The target is an HTH cro/C1-type domain-containing protein.

Target sequence: MIHLVATTDQMAQLLAAGRRQAGLTQTDAAARIGVSQSRISALETDATALTLAQLLALCGAYGLQLQVRDKNQPAPEPAPLVEW

Starting minibinder sequence: SSILVIEPNNPNGRLTKEDVIEFMNILRSLVRRGIISVEIDGVGPAGPGGGPYLSVIVYPPESESDKERQLKQIDEKEEELLRLIDAQ

Predicted complex (target, then binder):
Amino acid sequence: MIHLVATTDQMAQLLAAGRRQAGLTQTDAAARIGVSQSRISALETDATALTLAQLLALCGAYGLQLQVRDKNQPAPEPAPLVEW
Amino acid sequence: SSILVIEPNNPNGRLTKEDVIEFMNILRSLVRRGIISVEIDGVGPAGPGGGPYLSVIVYPPESESDKERQLKQIDEKEEELLRLIDAQ
Repeated sequence: MIHLVATTDQMAQLLAAGRRQAGLTQTDAAARIGVSQSRISALETDATALTLAQLLALCGAYGLQLQVRDKNQPAPEPAPLVEW
Repeated sequence: SSILVIEPNNPNGRLTKEDVIEFMNILRSLVRRGIISVEIDGVGPAGPGGGPYLSVIVYPPESESDKERQLKQIDEKEEELLRLIDAQ
């Protein structure tokens, strides 16, 4: 399944859903990637401050696949959530 | 599992060598620190946007013995992807 994320709200929802699917509490996720529980809670509310390193660490904790590629040009495609 | 797509944030949307090097350095750092495990699912000359792509599975950290294999894989796939970018 491919997820294209258009907004920070969609990323926050994806992170919350991924954590729940992995069976982890916010405290569990925080401990796995070395941040506070409040940091996880904040990212699940507003993912604007999410860094690429934090995204990758959470992907690891939740078992998510990702693809890095040239920008696709379809009209409704989401913008990247994490900048390089 | 879900697939998350990350795209370059630059005017023409092309994956650059600098982007690849930065991404791979972050992966190496997280693997070395035991925060993630990775498997490079694919490197190819043409993704949906018509340029080179990298597909990665990121999963919970395994044993210490698997880090060396993962770091070697990251190095090999980085080299392959950089060659594909140069060929454009």

All structures and outcomes here are computed predictions, and none has been tested experimentally.

## Variant 1: Val58Leu

The starting design is the first template. Its Val58, in the third strand, lies against target Cys59, Gly60 and Leu66 and pairs through its backbone with target Leu64. Changing it to leucine gives a large predicted gain, and this variant becomes the template.

Leu58 keeps the backbone pairing and the contacts with target Cys59 and Leu66, while trading Gly60 for Leu56 on the target helix. The longer side chain probably fills the hydrophobic space between that helix and the target strand more completely.

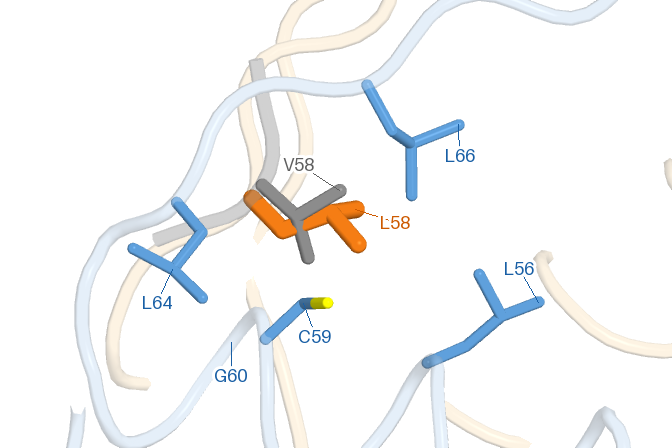
Val58Leu, with the old side chain in gray, the new one in orange, and target Leu56, Cys59, Gly60, Leu64 and Leu66 in blue. Here and below, any dashes link polar atoms that lie close in one sampled model; the text goes by what most predictions agree on, which may be fewer bonds.

## Variant 2: Leu54Ile

Binder Leu54, on the same strand, meets target Val68 through backbone hydrogen bonding. With isoleucine here, predicted binding is improved, and the edit joins Leu58 in the template.

Ile54 retains the pairing and also nestles against Val68. Beta-branched residues generally suit strands, so the gain may reflect both a better fit and a steadier backbone.

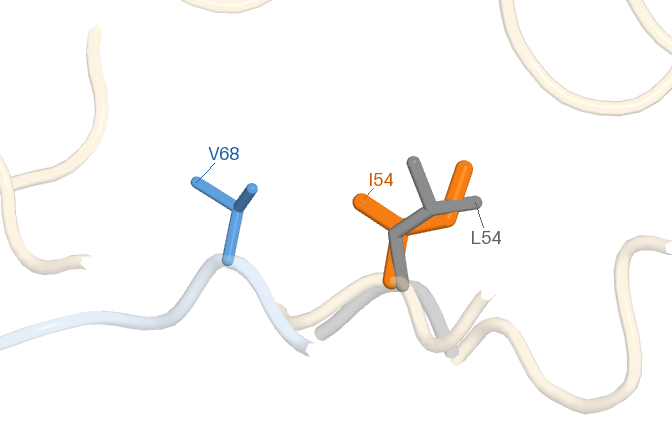
Leu54Ile beside target Val68.

## Variant 3: Gly51His

Histidine replaces Gly51, a binder loop residue that only grazes target Asp70 and Gln73. Predicted binding is essentially unchanged, so the template keeps glycine.

His51 rests against both target residues and hydrogen-bonds to Asp70. A polar contact like this may only repay the cost of displacing water and ordering the side chain.

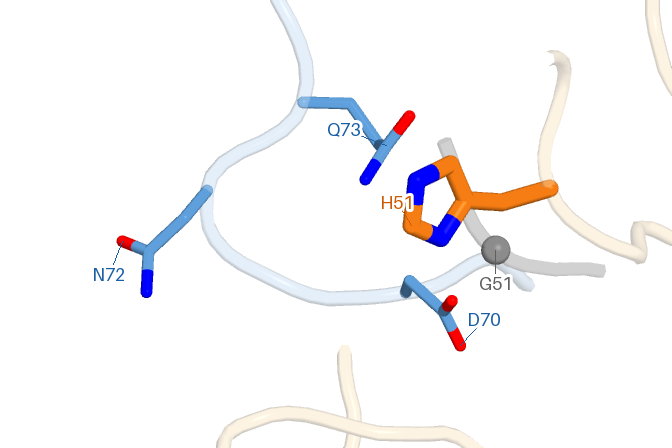
Gly51His with target Asp70, Asn72 and Gln73.

## Variant 4: Leu4Met

Leu4, in the binder's first strand, touches target Met11, Leu55 and Leu66 and pairs with the backbone of target Gln65 and Gln67. Methionine makes no appreciable difference to predicted binding and is not adopted.

Met4 preserves all of this and also reaches target Cys59. Either hydrophobic side chain seems adequate, with methionine's extra reach perhaps offset by its flexibility.

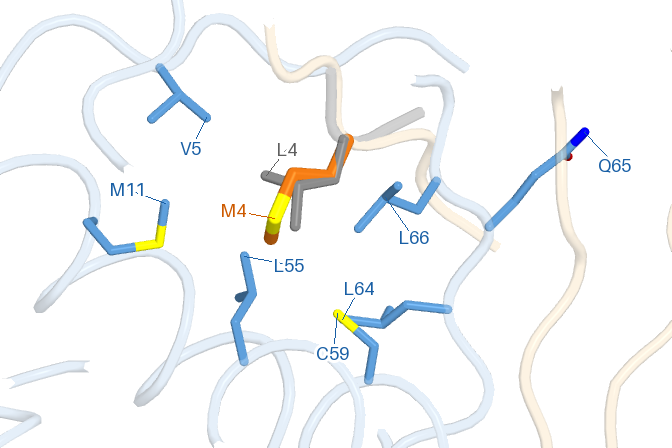
Leu4Met among target Met11, Leu55, Cys59, Gln65 and Leu66.

## Variant 5: Ser1Asp

The binder's N-terminal Ser1, which has no consistent contact with the target, becomes aspartate. The predicted effect is negative, and serine stays.

Asp1 finds no lasting partner either. Elsewhere, binder Leu15 and Pro52 gain contact with target Asp70, but the contacts do not explain the loss.

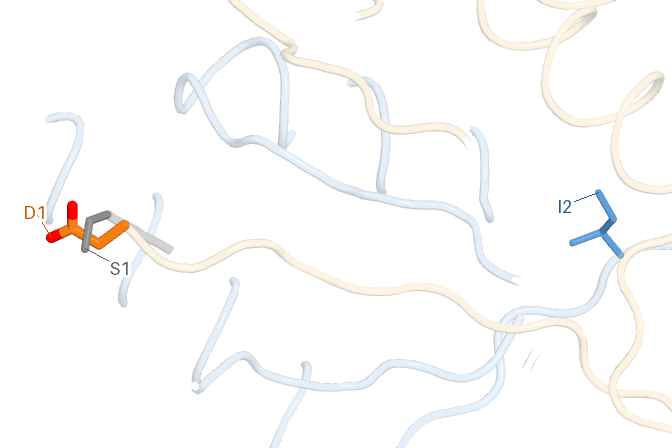
Ser1Asp shown with target Ile2.

## Variant 6: Tyr59His

Tyr59, in the binder's third strand, is only marginally in touch with target Gly60 and Gly63. Replacing it with histidine makes predicted binding stronger, and His59 is carried forward with Ile54 and Leu58.

The histidine is just as peripheral. The new contacts are elsewhere, between binder Asn9 and target Met1 and between binder Leu27 and target Leu56. The benefit may be indirect, since nothing at position 59 accounts for it.

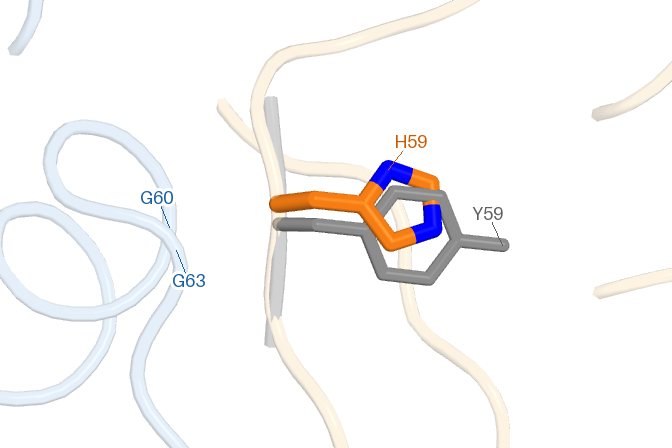
Tyr59His near target Gly60 and Gly63.

## Variant 7: Ile6Thr

Threonine replaces Ile6 in the binder's first strand. The isoleucine sits among target Ile2, Leu66, Val68 and Trp84, with its backbone bonded to target Gln67 and Arg69. Predicted binding is sharply reduced, and the edit is dropped.

The binder can no longer be placed reliably on the target, so there are no new contacts to interpret. Threonine keeps the beta branch but is smaller and polar, which suggests that hydrophobic bulk is what this site needs.

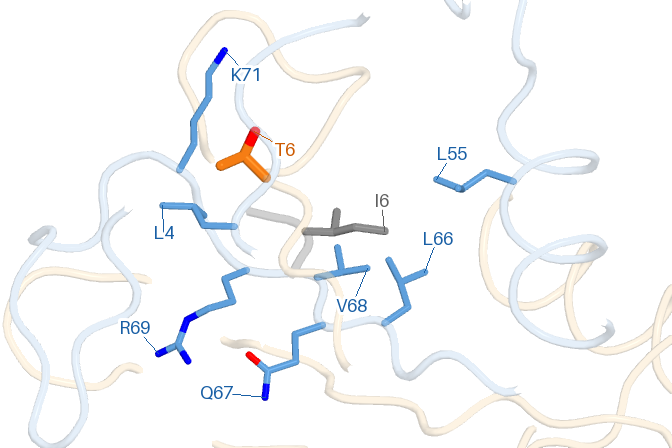
Ile6Thr with target Leu66, Gln67, Val68 and Arg69.

## Variant 8: Glu7Ile

Next along that strand, binder Glu7 forms a salt bridge with target Arg69. It also bonds through its backbone to target His3, touches target Val5 and Lys71, and lies near the target's like-charged Glu77. Isoleucine here is disfavored by the calculation, so Glu7 remains.

Ile7 keeps the backbone pairing with His3 and the contacts with Val5 and Lys71, but cannot form the salt bridge. That attraction apparently matters more than any repulsion from Glu77.

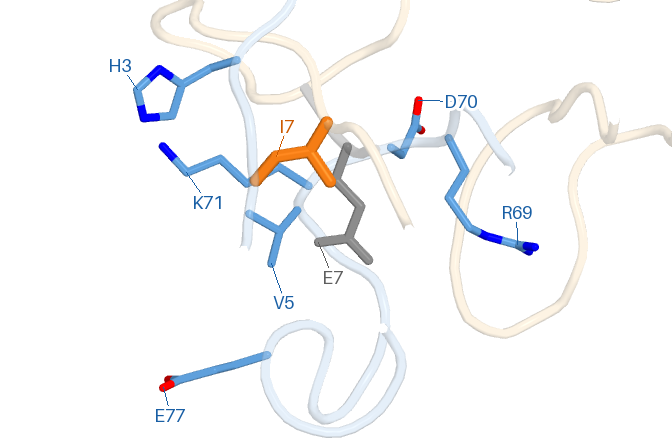
Glu7Ile with target His3, Val5, Arg69, Lys71 and Glu77.

## Variant 9: Ile54Phe

Binder Ile54, which pairs with and leans against target Val68, becomes phenylalanine. Predicted binding is weaker, and the template keeps isoleucine.

Phe54 still makes both kinds of contact, but binder Ile3 comes away from target Leu66 and Gln67. With isoleucine ahead of both leucine and phenylalanine, a compact beta-branched shape seems to matter more here than hydrophobic size.

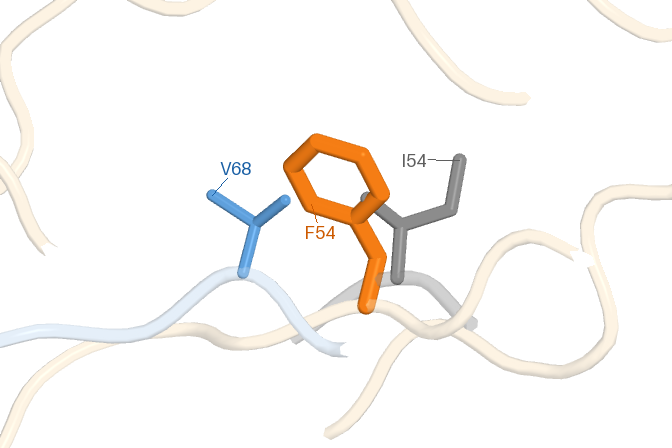
Ile54Phe beside target Val68.

## Variant 10: Leu27Val

Leu27, in the binder's first helix, rests against target Leu56. Shortening it to valine leaves predicted binding about the same, and the template is unchanged.

Val27 hardly reaches Leu56, and binder Leu30 loses its contact with target Ala57. Binder Phe23, Ile26, Leu30 and Leu58 also cover Leu56, which may make the shorter side chain affordable.

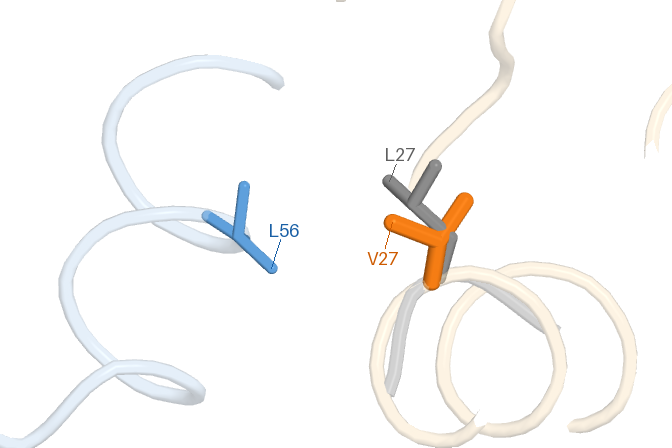
Leu27Val facing target Leu56.

## Variant 11: Leu27Phe

The same binder leucine, next to target Leu56, now becomes phenylalanine. The result is a large predicted loss, so Leu27 stays.

No trustworthy bound arrangement emerges. Since valine is tolerated, a size limit is the likely explanation: a rigid ring may crowd the spot where the binder's helix meets the target.

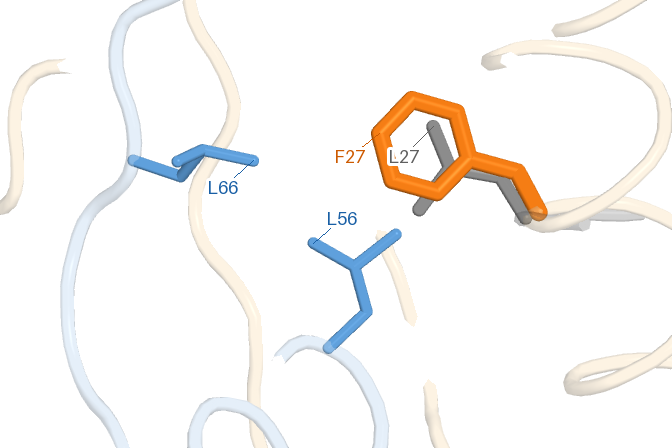
Leu27Phe with target Leu56 and Leu66.

## Variant 12: Arg14Glu

Binder Arg14 reaches from a loop to form a salt bridge with target Asp70. With glutamate in its place, predicted binding is reduced, and the edit is not kept.

Glu14 makes only glancing contact with Asp70. The probable cause is simple: an attractive charge pair has become a repulsive one.

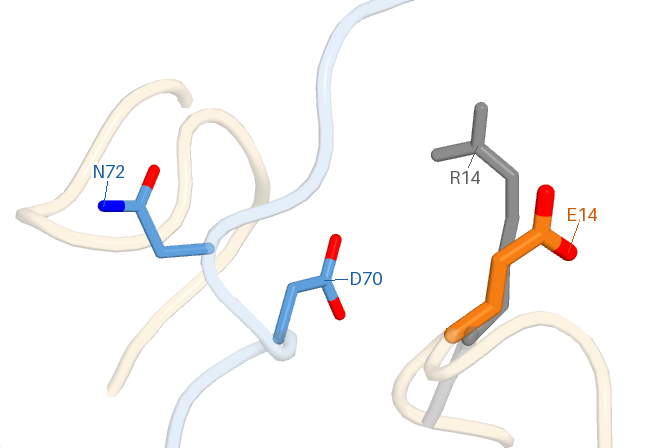
Arg14Glu near target Asp70 and Asn72.

## Variant 13: Ser55Glu

Ser55, in the binder's third strand, hydrogen-bonds to target Gln65 and touches target Gln67. The predicted effect of glutamate here is neutral, and serine is retained.

Glu55 hydrogen-bonds to Gln67 instead. Exchanging one glutamine partner for another looks like an even trade, suggesting some freedom among polar side chains at this position.

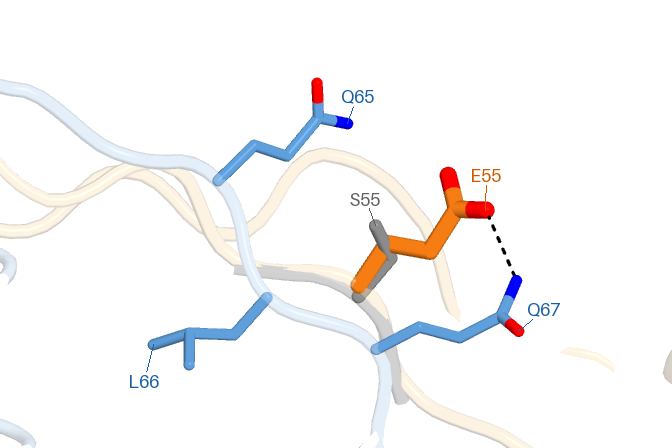
Ser55Glu alongside target Gln65, Leu66 and Gln67.

## Variant 14: Pro60Leu

Leucine replaces Pro60, just past the binder's third strand, where the proline only brushes target Arg32, Gly60 and Ala61. The calculation strongly disfavors the edit, and proline stays.

Leu60 actually makes closer contact, settling against Arg32 and Ala61 and bonding to the backbone of Gly60. Meanwhile, binder Val5 leaves target Val5 and pairs with Pro80 and Val82 in the target's tail. Proline's rigidity may support the wider arrangement in a way that added local contact cannot replace.

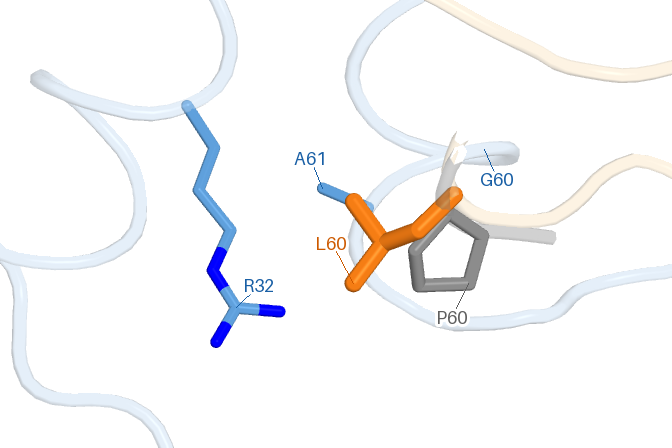
Pro60Leu with target Arg32, Gly60 and Ala61.

## Variant 15: Leu58Gln

In the current template, binder Leu58 contacts target Leu56 and Cys59 and pairs with the backbone of target Leu64. Glutamine makes predicted binding much weaker and is not carried forward.

Gln58 touches target Cys59 and Leu66, but the Leu56 contact and the Leu64 pairing are gone. Its amide is probably costly to bury in such nonpolar surroundings, so length alone seems insufficient.

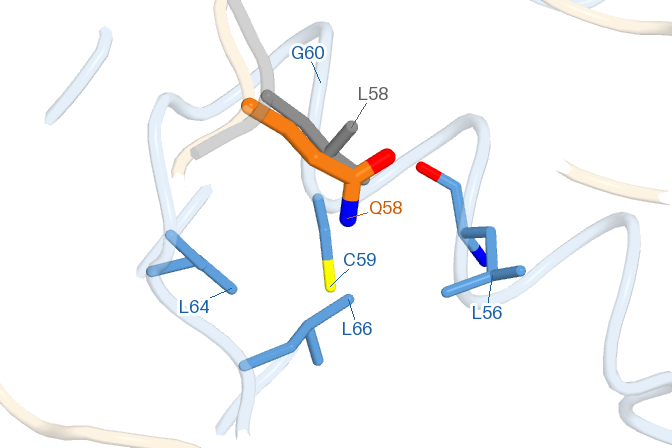
Leu58Gln among target Leu56, Cys59, Leu64 and Leu66.

## Variant 16: Asn9Tyr

Binder Asn9, in the loop after the first strand, lies against target Met1, Ile2 and His3, with a backbone bond to Met1 and a hydrogen bond to His3. Changing it to tyrosine brings a predicted loss, so the template keeps asparagine.

Tyr9 has no persistent target contact, and binder Val5 and Glu7 also lose hydrogen bonds to the target's N-terminal segment. The ring is probably too bulky for the place the small amide occupies.

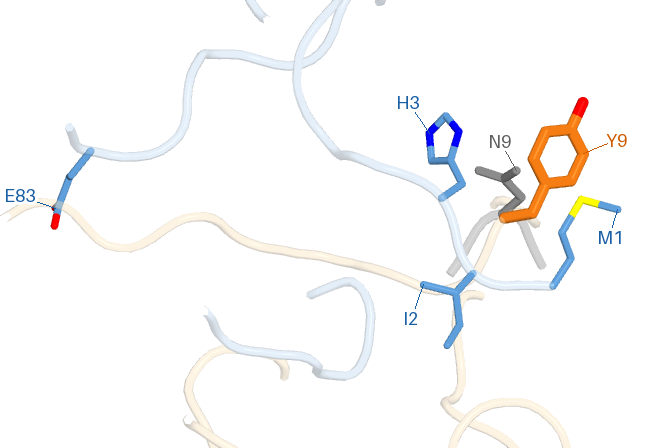
Asn9Tyr with target Met1, Ile2, His3 and Glu83.

## Variant 17: Ser2Thr

Ser2, near the binder's N-terminus and in faint contact with target Gln65, becomes threonine. Predicted binding is reduced, and serine remains.

Thr2 touches Pro80 in the target's tail, while binder Val5 and Ile6 lose contact with target Val5 and Ile2, respectively. That shift may contribute, but Ser55Glu loses the same contacts at no predicted cost, so the cause is uncertain.

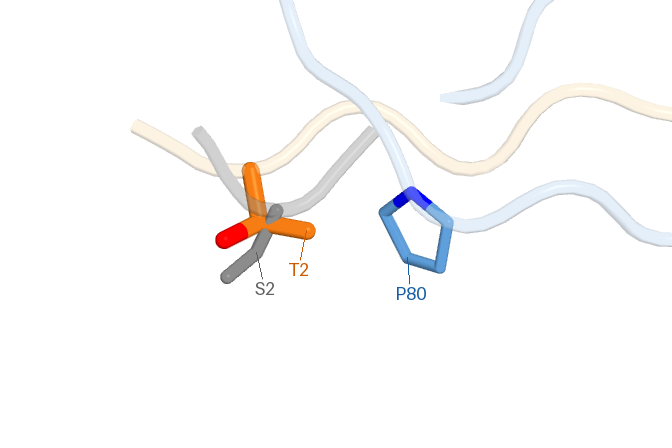
Ser2Thr beside target Pro80.

## Variant 18: Glu7Arg

Arginine reverses the charge of binder Glu7, the salt-bridge partner of target Arg69 and backbone partner of target His3, close to target Glu77. The predicted effect is negative, and the edit is dropped.

Arg7 lies against target Asp70, Lys71 and Leu81, and its backbone pairs with target Val82 and Trp84 in place of His3. Both isoleucine and arginine give up the Arg69 salt bridge, making that the simplest shared explanation.

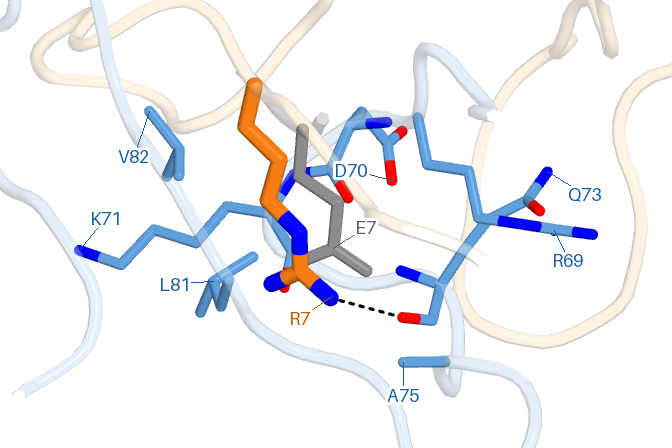
Glu7Arg with target Arg69, Asp70, Lys71, Leu81 and Val82.

## Variant 19: Leu58Val

Binder Leu58, in contact with target Leu56 and Cys59, returns to valine, now with Ile54 and His59 present. The predicted loss is large, and leucine stays.

Val58 touches target Cys59, Gly60 and Leu66 and keeps its backbone bond to target Leu64, but falls short of Leu56. Together with the glutamine result, this suggests that the position needs a nonpolar side chain long enough to reach Leu56.

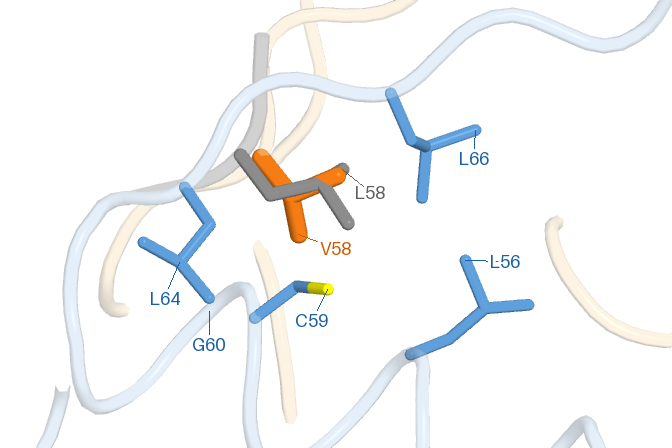
Leu58Val among target Leu56, Cys59, Gly60, Leu64 and Leu66.

## What the predictions favor

The best design overall is variant 6, which carries Leu54Ile, Val58Leu and Tyr59His. Its predicted binding is much stronger than that of the starting design, and its interface is modelled with confidence.

Final sequence: SSILVIEPNNPNGRLTKEDVIEFMNILRSLVRRGIISVEIDGVGPAGPGGGPYISVILHPPESESDKERQLKQIDEKEEELLRLIDAQ

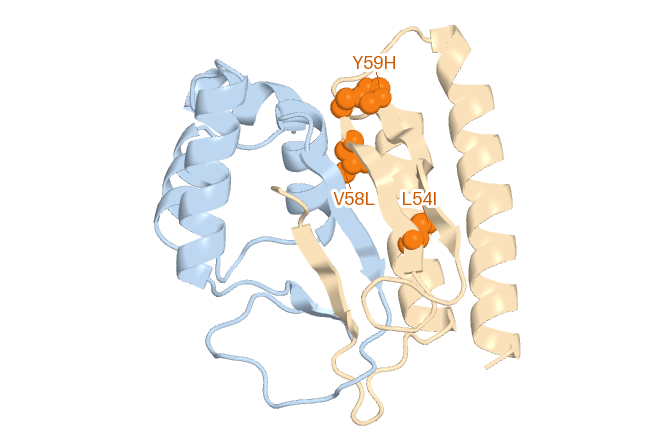
The final complex, with the target in pale blue, the binder in pale orange, and the side chains from Leu54Ile, Val58Leu and Tyr59His as orange spheres.

The predictions favor a binder whose first and third strands pair with the target strand running from Leu64 to Arg69, while a helix bearing Phe23, Ile26, Leu27 and Leu30 covers target Leu56. The binder's hydrophobic side chains do best when closely fitted: leucine at 58, isoleucine at 6 and 54, leucine or methionine at 4, and leucine or valine at 27.

Around that core, the calculation prefers binder Glu7 opposite target Arg69, binder Arg14 opposite target Asp70, and the small, polar Asn9 against the target's N-terminus. It also prefers histidine at binder position 59, proline at 60 and serine at 1 and 2, although none makes much direct contact.

The edits it disfavors most put polar residues at 6 or 58, shorten 58, place phenylalanine at 27 or exchange Pro60 for leucine. Breaking either salt bridge or adding an aromatic ring at 9 or 54 also weakens predicted binding, while new hydrogen bonds from 51 or 55 bring no predicted gain.